Designing a minibinder for a bacterial HTH marR-type domain-containing protein

Target sequence: MEDSYPQLALDQQICLPLYAASRAVTRRYADLLGEVSLTYPQYLCLLALWEADGPLGVGDLGTLLHLDSGTLTPLLKRMESAGLVTRARDTVDERRVLISLTDGGWRLRDRVADVPARLVEGMGMSERDGRALRDLLDRLIAELER

Starting binder: MSPREIKRENNRKFLALVRDFKKRKKKGLSSEELERFKNEFKELNKHLKPTSAFYHVARIYILLLERLIAEQ

The predicted pose of the binder on its target:
Amino acid sequence: MEDSYPQLALDQQICLPLYAASRAVTRRYADLLGEVSLTYPQYLCLLALWEADGPLGVGDLGTLLHLDSGTLTPLLKRMESAGLVTRARDTVDERRVLISLTDGGWRLRDRVADVPARLVEGMGMSERDGRALRDLLDRLIAELER
Amino acid sequence: MSPREIKRENNRKFLALVRDFKKRKKKGLSSEELERFKNEFKELNKHLKPTSAFYHVARIYILLLERLIAEQ
């Protein structure tokens, strides 16, 4: 009777809905991206590369995506094998590997252009609520990564 | 410079600043260095569009630096 730990109750675990929401978003993207044979992390890499409009180091991708090199390297090797990117050592700093889009990687952008709208259709979240959620997540990331 | 070239240059400056910050953070940063990095990220962020992934990551670094400075 005296052994109750209310802080250990499952409904007190504020990070459980965060974990569950992340998994649900990943499944939704797997559905949306299946036609182009992309995983969600590969799609995120392409979004970063399309926006940068130039080569990115593996570390730069990690910065933009909050992923470490151990996660990114096998992912990028698969993307290279699929003809979406090239990987080459930086001639200025040989410790860096630069990732560049191929023509195939650029053309894939047109094939997924409707994915953001289709995701939003399935989420049912207002623009205001989306911005508020983004702000809270950015603050959490900053706190945990300090 | 064209708008496209300015955007690329600002993105490149941002990524270089992050790399420098991470390298220096591993060695330890003084209060003065933390304030300098925060100000540099803030200045760069003025030139990034709010719809940009670079803008949002820059904001995260500014928030992170505010927390580190508060711990002084």

All structures and effects described here come from computation, not from experiment.

1. What does R12Q/F54Y/L63Y do to the starting binder? It is predicted to stabilize the complex. On binder helix 3, Leu63 lay against target Asp138 and Arg139; Tyr63 reaches target Arg139, Ala142 and Glu143, hydrogen-bonding to the last. That extra reach may help, though no replacement is tested alone. Binder Tyr54 loses contact with target Ala52, and position 12 has no steady partner. This becomes the best design so far.

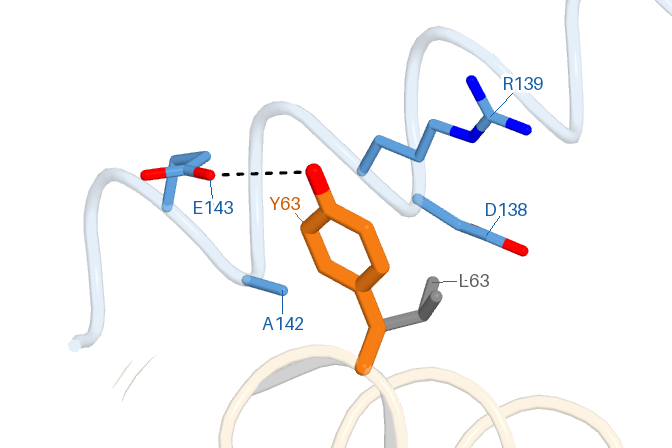
L63Y beside target Asp138, Arg139, Ala142 and Glu143, with the old side chain gray, the new one orange and target residues blue. Each close-up shows one of several predicted models, with close polar atoms joined by dashes; a bond that most other predictions lack is treated as absent in the text.

2. How does L15S/L64M/R67Q fare? Strong destabilization is predicted, so it is dropped. On binder helix 1, Ser15 trades leucine's packing against target Asp60 and Leu64 for a hydrogen bond to Asp60. On helix 3, Met64 gains contacts, but Gln67 gives up a salt bridge to target Glu143. Lost nonpolar cover and charge pairing probably outweigh the gains.

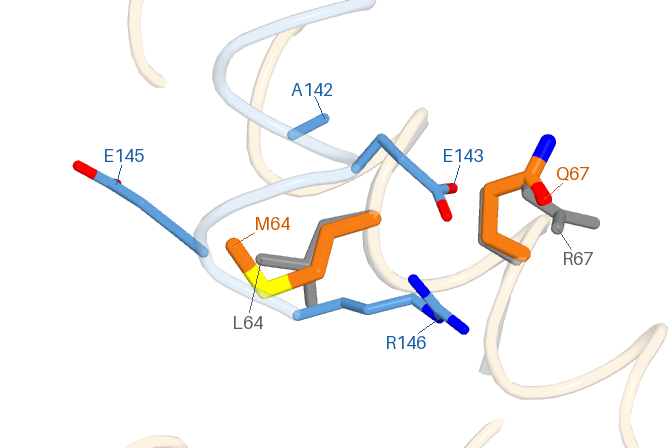
L64M/R67Q with target Ala142, Glu143, Glu145 and Arg146.

3. What follows from R19F/Y54W/L64F/L68P? The design is predicted to destabilize the complex severely and is discarded. No reliable binding arrangement emerges, so its contacts are unknown. Phenylalanine cannot replace the salt bridge from Arg19, on binder helix 1, to target Asp60, and proline could disrupt helix 3 where Leu68 met target Arg146.

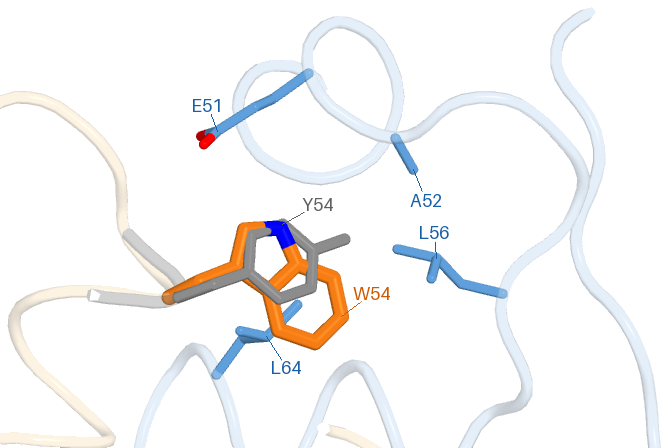
Y54W with target Glu51, Ala52, Leu56 and Leu64.

4. What is the effect of R8K/L15V/A53V? Predicted stability falls, and the design is set aside. Binder Lys8 gains a hydrogen bond to the backbone of target Asp53, and Val53 keeps alanine's backbone bond to target Glu51. The shorter Val15 touches target Asp60 but no longer target Leu64, a plausible cost.

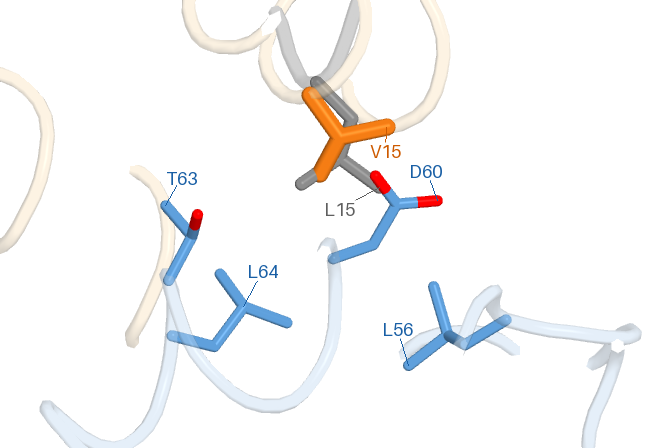
L15V with target Leu56, Asp60, Thr63 and Leu64.

5. What happens with V18Y/K22R/Y54M? It is predicted to destabilize the complex greatly and is not kept. On binder helix 1, Tyr18 adds hydrogen bonds to target Gly59 and Asp60, while Arg22 preserves the bond to target Thr63. However, binder Met54 loses target Glu51, and binder Leu15 loses target Leu64. The new bonds apparently cannot offset the lost packing.

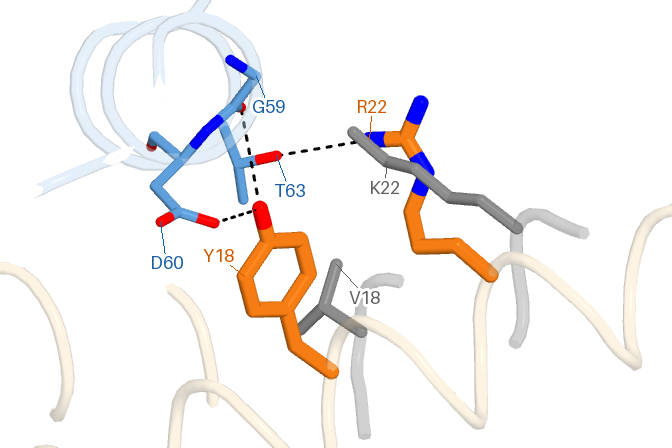
V18Y/K22R with target Gly59, Asp60 and Thr63.

6. How does the complex respond to L15M/R19A/K22S? Severe destabilization is predicted, with no dependable placement of the binder, and the design is dropped. These helix 1 positions previously packed against target Leu64, paired with target Asp60 and hydrogen-bonded to target Thr63, respectively. Shortening both basic side chains may leave this helix poorly anchored.

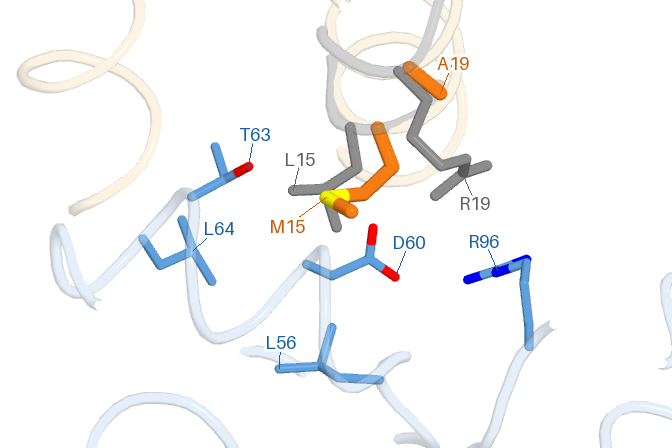
L15M/R19A, laid onto the earlier pose, with target Asp60, Thr63, Leu64 and Arg96.

7. What does N11Q/P50E/Y61K/E71D bring? This design is predicted to stabilize the complex and becomes the best design so far. On binder helix 3, Tyr61 only grazed target Thr63, whereas Lys61 forms a salt bridge with target Glu145, a likely contributor. Asp71 retains the bridge to target Arg146. Binder Gln11 and the loop residue Glu50 make little or no contact.

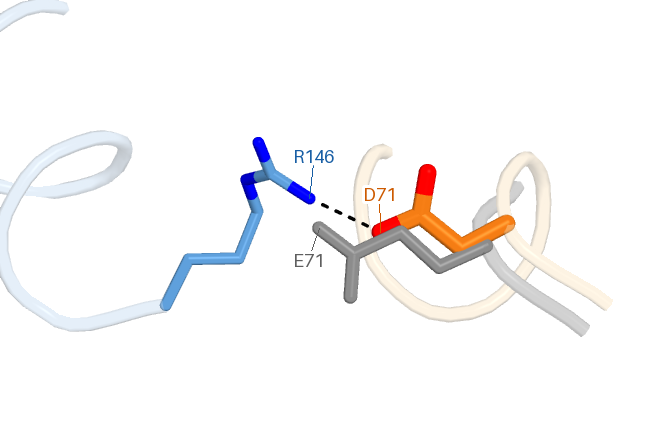
E71D with target Arg146.

8. What comes of K25R/A53I/R59S? Further stabilization is predicted, making this the best design so far. Arg25 on binder helix 1 turns a faint contact with target Glu145 into a hydrogen bond to its backbone. On helix 3, the larger Ile53 packs against target Leu64 and bonds to Glu51 through its backbone. Ser59 gives up salt bridges to target Asp135 and Asp138, which therefore seem dispensable here.

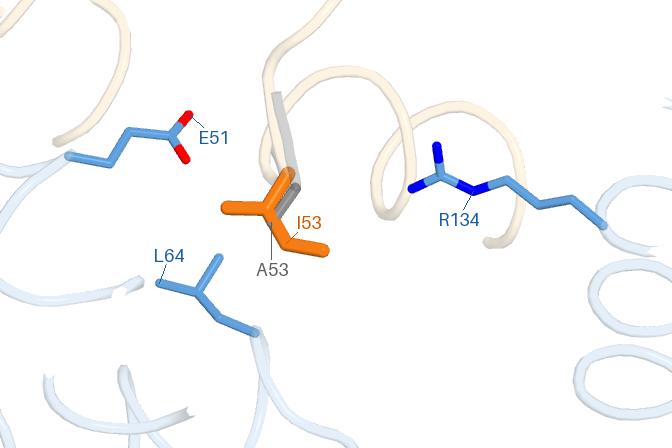
A53I with target Glu51, Leu64 and Arg134.

9. How does K7Y/R8H/R19T/L68A turn out? It is predicted to destabilize the complex sharply and is discarded, with no trustworthy arrangement to inspect. Binder Lys7 contributed little contact, but Arg8 bonded to the backbone of target Ala52 and Pro55, Arg19 paired with target Asp60, and Leu68 covered target Arg146. Their shorter replacements may not reach these partners.

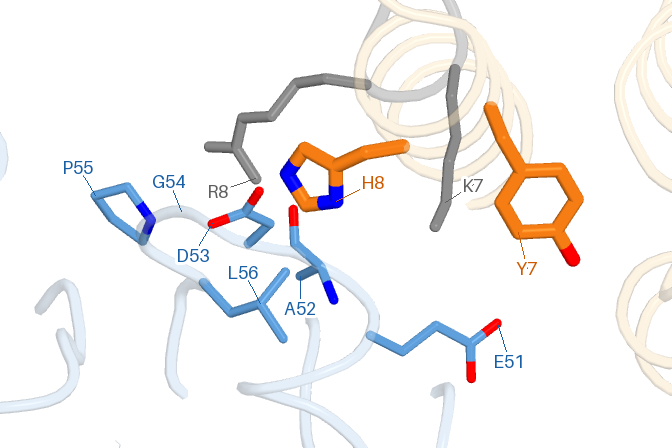
K7Y/R8H, laid onto the earlier pose, with target Glu51 through Leu56.

10. What does I53L/L64E/R67Q do on binder helix 3? The complex is predicted to be destabilized, so the design is not kept. Leu53 preserves isoleucine's contacts. Glu64 loses packing against target Ala142 and Glu145, perhaps because its charge suits that acidic neighborhood poorly. Gln67 loses the salt bridge to target Glu143, and binder Arg25 and Lys61 both release target Glu145.

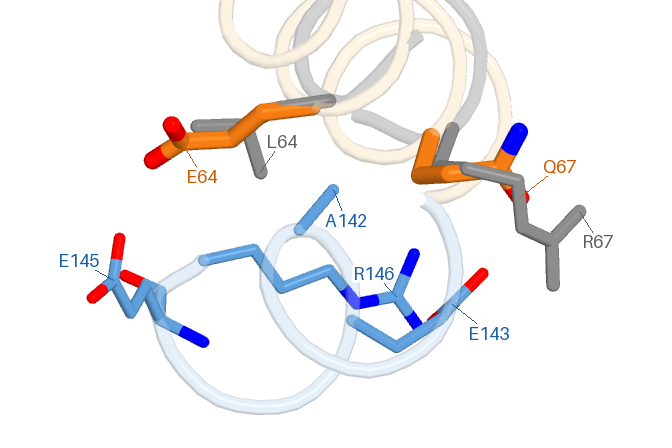
L64E/R67Q with target Ala142, Glu143, Glu145 and Arg146.

11. What is the result of R4I/K7R/L68Y? Destabilization is predicted, and it is set aside. Early in binder helix 1, Ile4 loses the salt bridge to target Asp53. Binder Arg8 takes over that pairing but abandons its bonds to the target backbone, a possible cost despite Arg7's new bond to target Glu51. Binder Tyr68 rests on target Arg146 as leucine did.

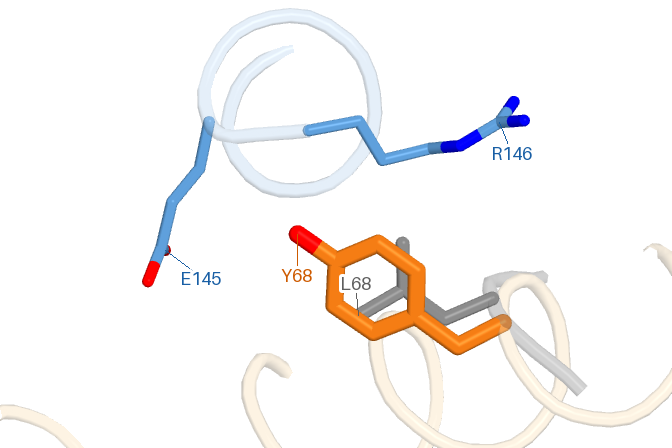
L68Y with target Glu145 and Arg146.

12. How does L15F/I53S/H56R/Y63K compare? Predicted stability is essentially unchanged, and the best design so far stays. Binder Phe15 extends its packing to target Leu56, and Arg56 on helix 3 gains a salt bridge to target Asp138. Meanwhile, binder Ser53 exchanges packing on target Leu64 for another bond to Glu51, and binder Lys63 loses target Ala142 and Glu143. Gains and losses may cancel.

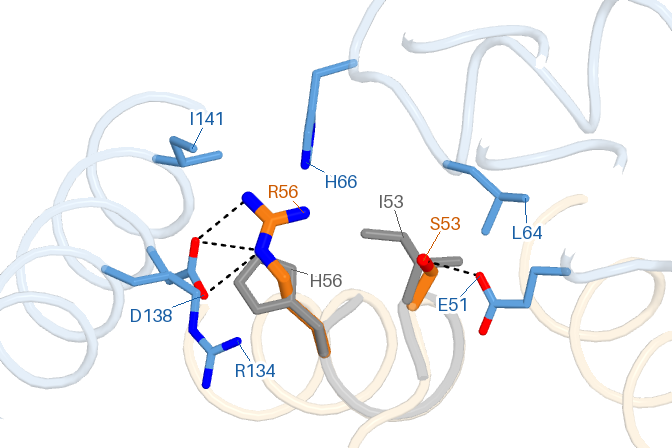
H56R/I53S with target Glu51, Leu64, His66, Arg134 and Asp138.

13. What happens under R8Y/S52N/I60T? It is predicted to destabilize the complex heavily and is dropped; the binder finds no convincing position. Its loop residue Ser52 only brushed target Glu51. Likelier causes are the removal of binder Arg8, which bonded to the target backbone, and placing polar threonine where Ile60 of helix 3 covered target Asp138 and Ala142.

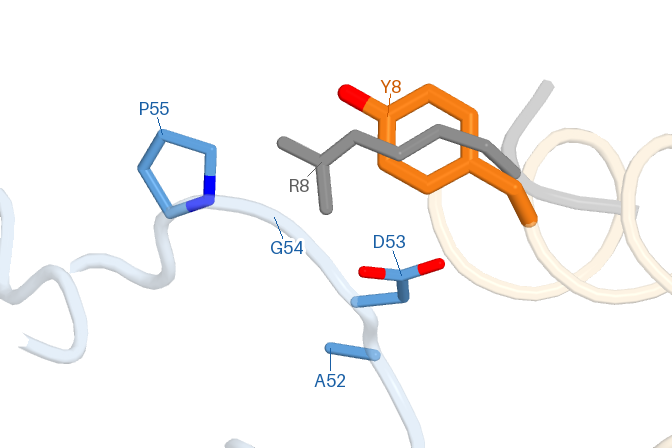
R8Y with target Ala52, Asp53, Gly54 and Pro55.

14. What effect has K46P/I53A/Y54F? The design is predicted to destabilize the complex and is not retained. Binder Phe54 regains target Ala52, but Ala53 loses its bond to target Glu51 and most contact with target Leu64. Position 46 has no steady partner, although proline there might disturb binder helix 2.

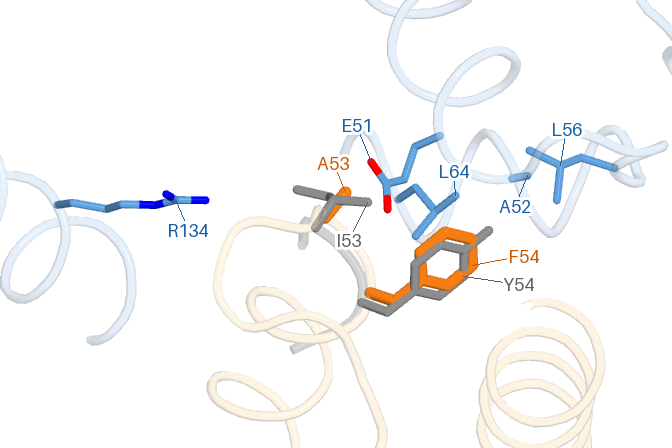
Y54F/I53A with target Glu51, Ala52, Leu56 and Leu64.

15. Where does R19I/I53A/K61E/L64M lead? A large destabilization is predicted, and it is discarded. Binder Ile19 and Glu61 lose the salt bridges to target Asp60 and Glu145, while Ala53 again loses packing. Binder Met64 keeps leucine's partners. Removing two positive charges opposite acidic residues is a likely cause.

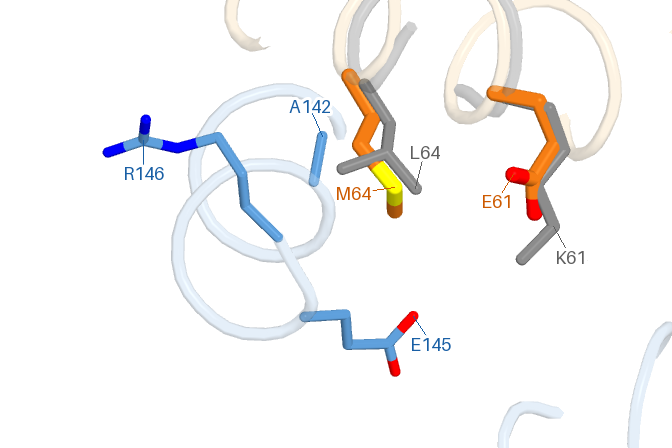
L64M/K61E with target Ala142, Glu145 and Arg146.

16. What about L15A/I53V/K61F? This design is predicted to destabilize the complex strongly and is dropped. Binder Val53 maintains isoleucine's contacts, but Ala15 is too short to reach target Leu64. Binder Phe61 leans on target Thr63 instead of pairing with Glu145. The losses at 15 and 61 probably matter most.

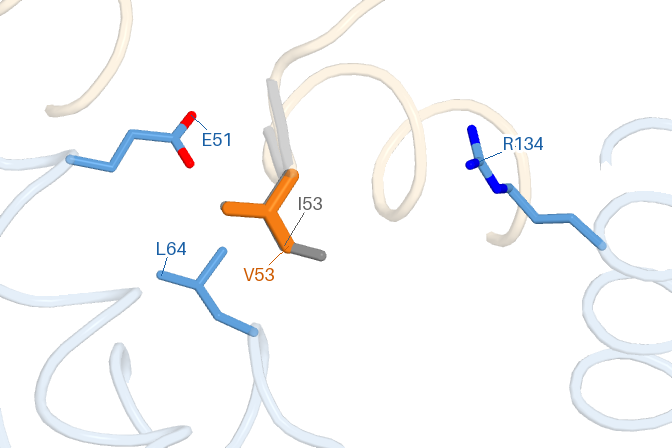
I53V with target Glu51, Leu64 and Arg134.

17. What does V18H/Y54E/R67K change? Predicted stability drops steeply, so it is not kept. Binder His18 gains a hydrogen bond to target Thr63 as binder Lys22 loses its own, and Lys67 keeps the bridge to target Glu143. Binder Glu54 puts a negative charge beside target Glu51, where a ring had packed, suggesting repulsion.

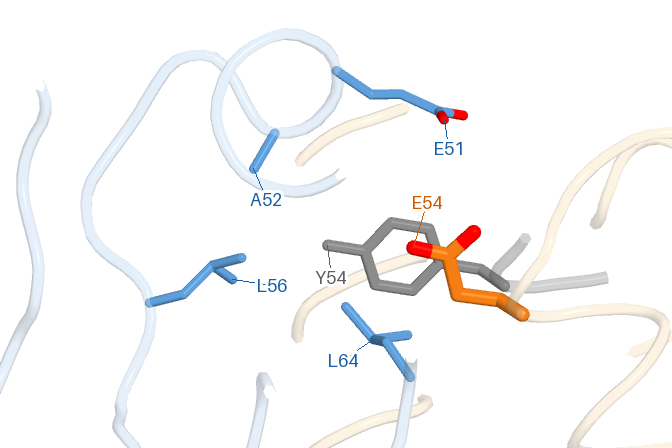
Y54E with target Glu51, Ala52, Leu56 and Leu64.

The best design overall is design 8, which also carries the replacements of designs 1 and 7. It is predicted to form a much more stable complex than the starting binder.

Final binder: MSPREIKRENQQKFLALVRDFKKRRKKGLSSEELERFKNEFKELNKHLKETSIYYHVASIKIYLLERLIADQ

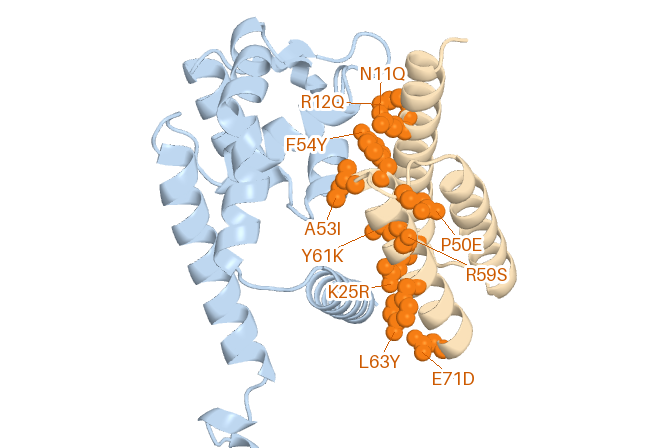
The final complex, with the target pale blue, the binder pale orange and side chains that differ from the start as orange spheres.

The predictions favor a binder that combines nonpolar packing with well-placed positive charges, although grouped replacements make each position's share an inference. On helix 1, they favor Arg4 and Arg8 at the target loop around Asp53, a large nonpolar residue at 15 over target Leu64, and Arg19 opposite target Asp60. Binder Val18 and Lys22 meet target Thr63, and Arg25 reaches target Glu145.

On helix 3, they favor Ile53 and an aromatic ring at 54 beside target Glu51 and Leu64, with His56 bonding to target Arg134 and Asp138. Binder Ile60, Tyr63 and Leu64 surround target Ala142, while Leu68 and Asp71 engage target Arg146. Basic residues at 61 and 67 pair with target Glu145 and Glu143.

The predictions disfavor shrinking binder Leu15, replacing Arg8 or Arg19, putting acids at 54, 61 or 64, and introducing proline into the helices. Added hydrogen bonds alone are not expected to make up for lost packing or charge pairs.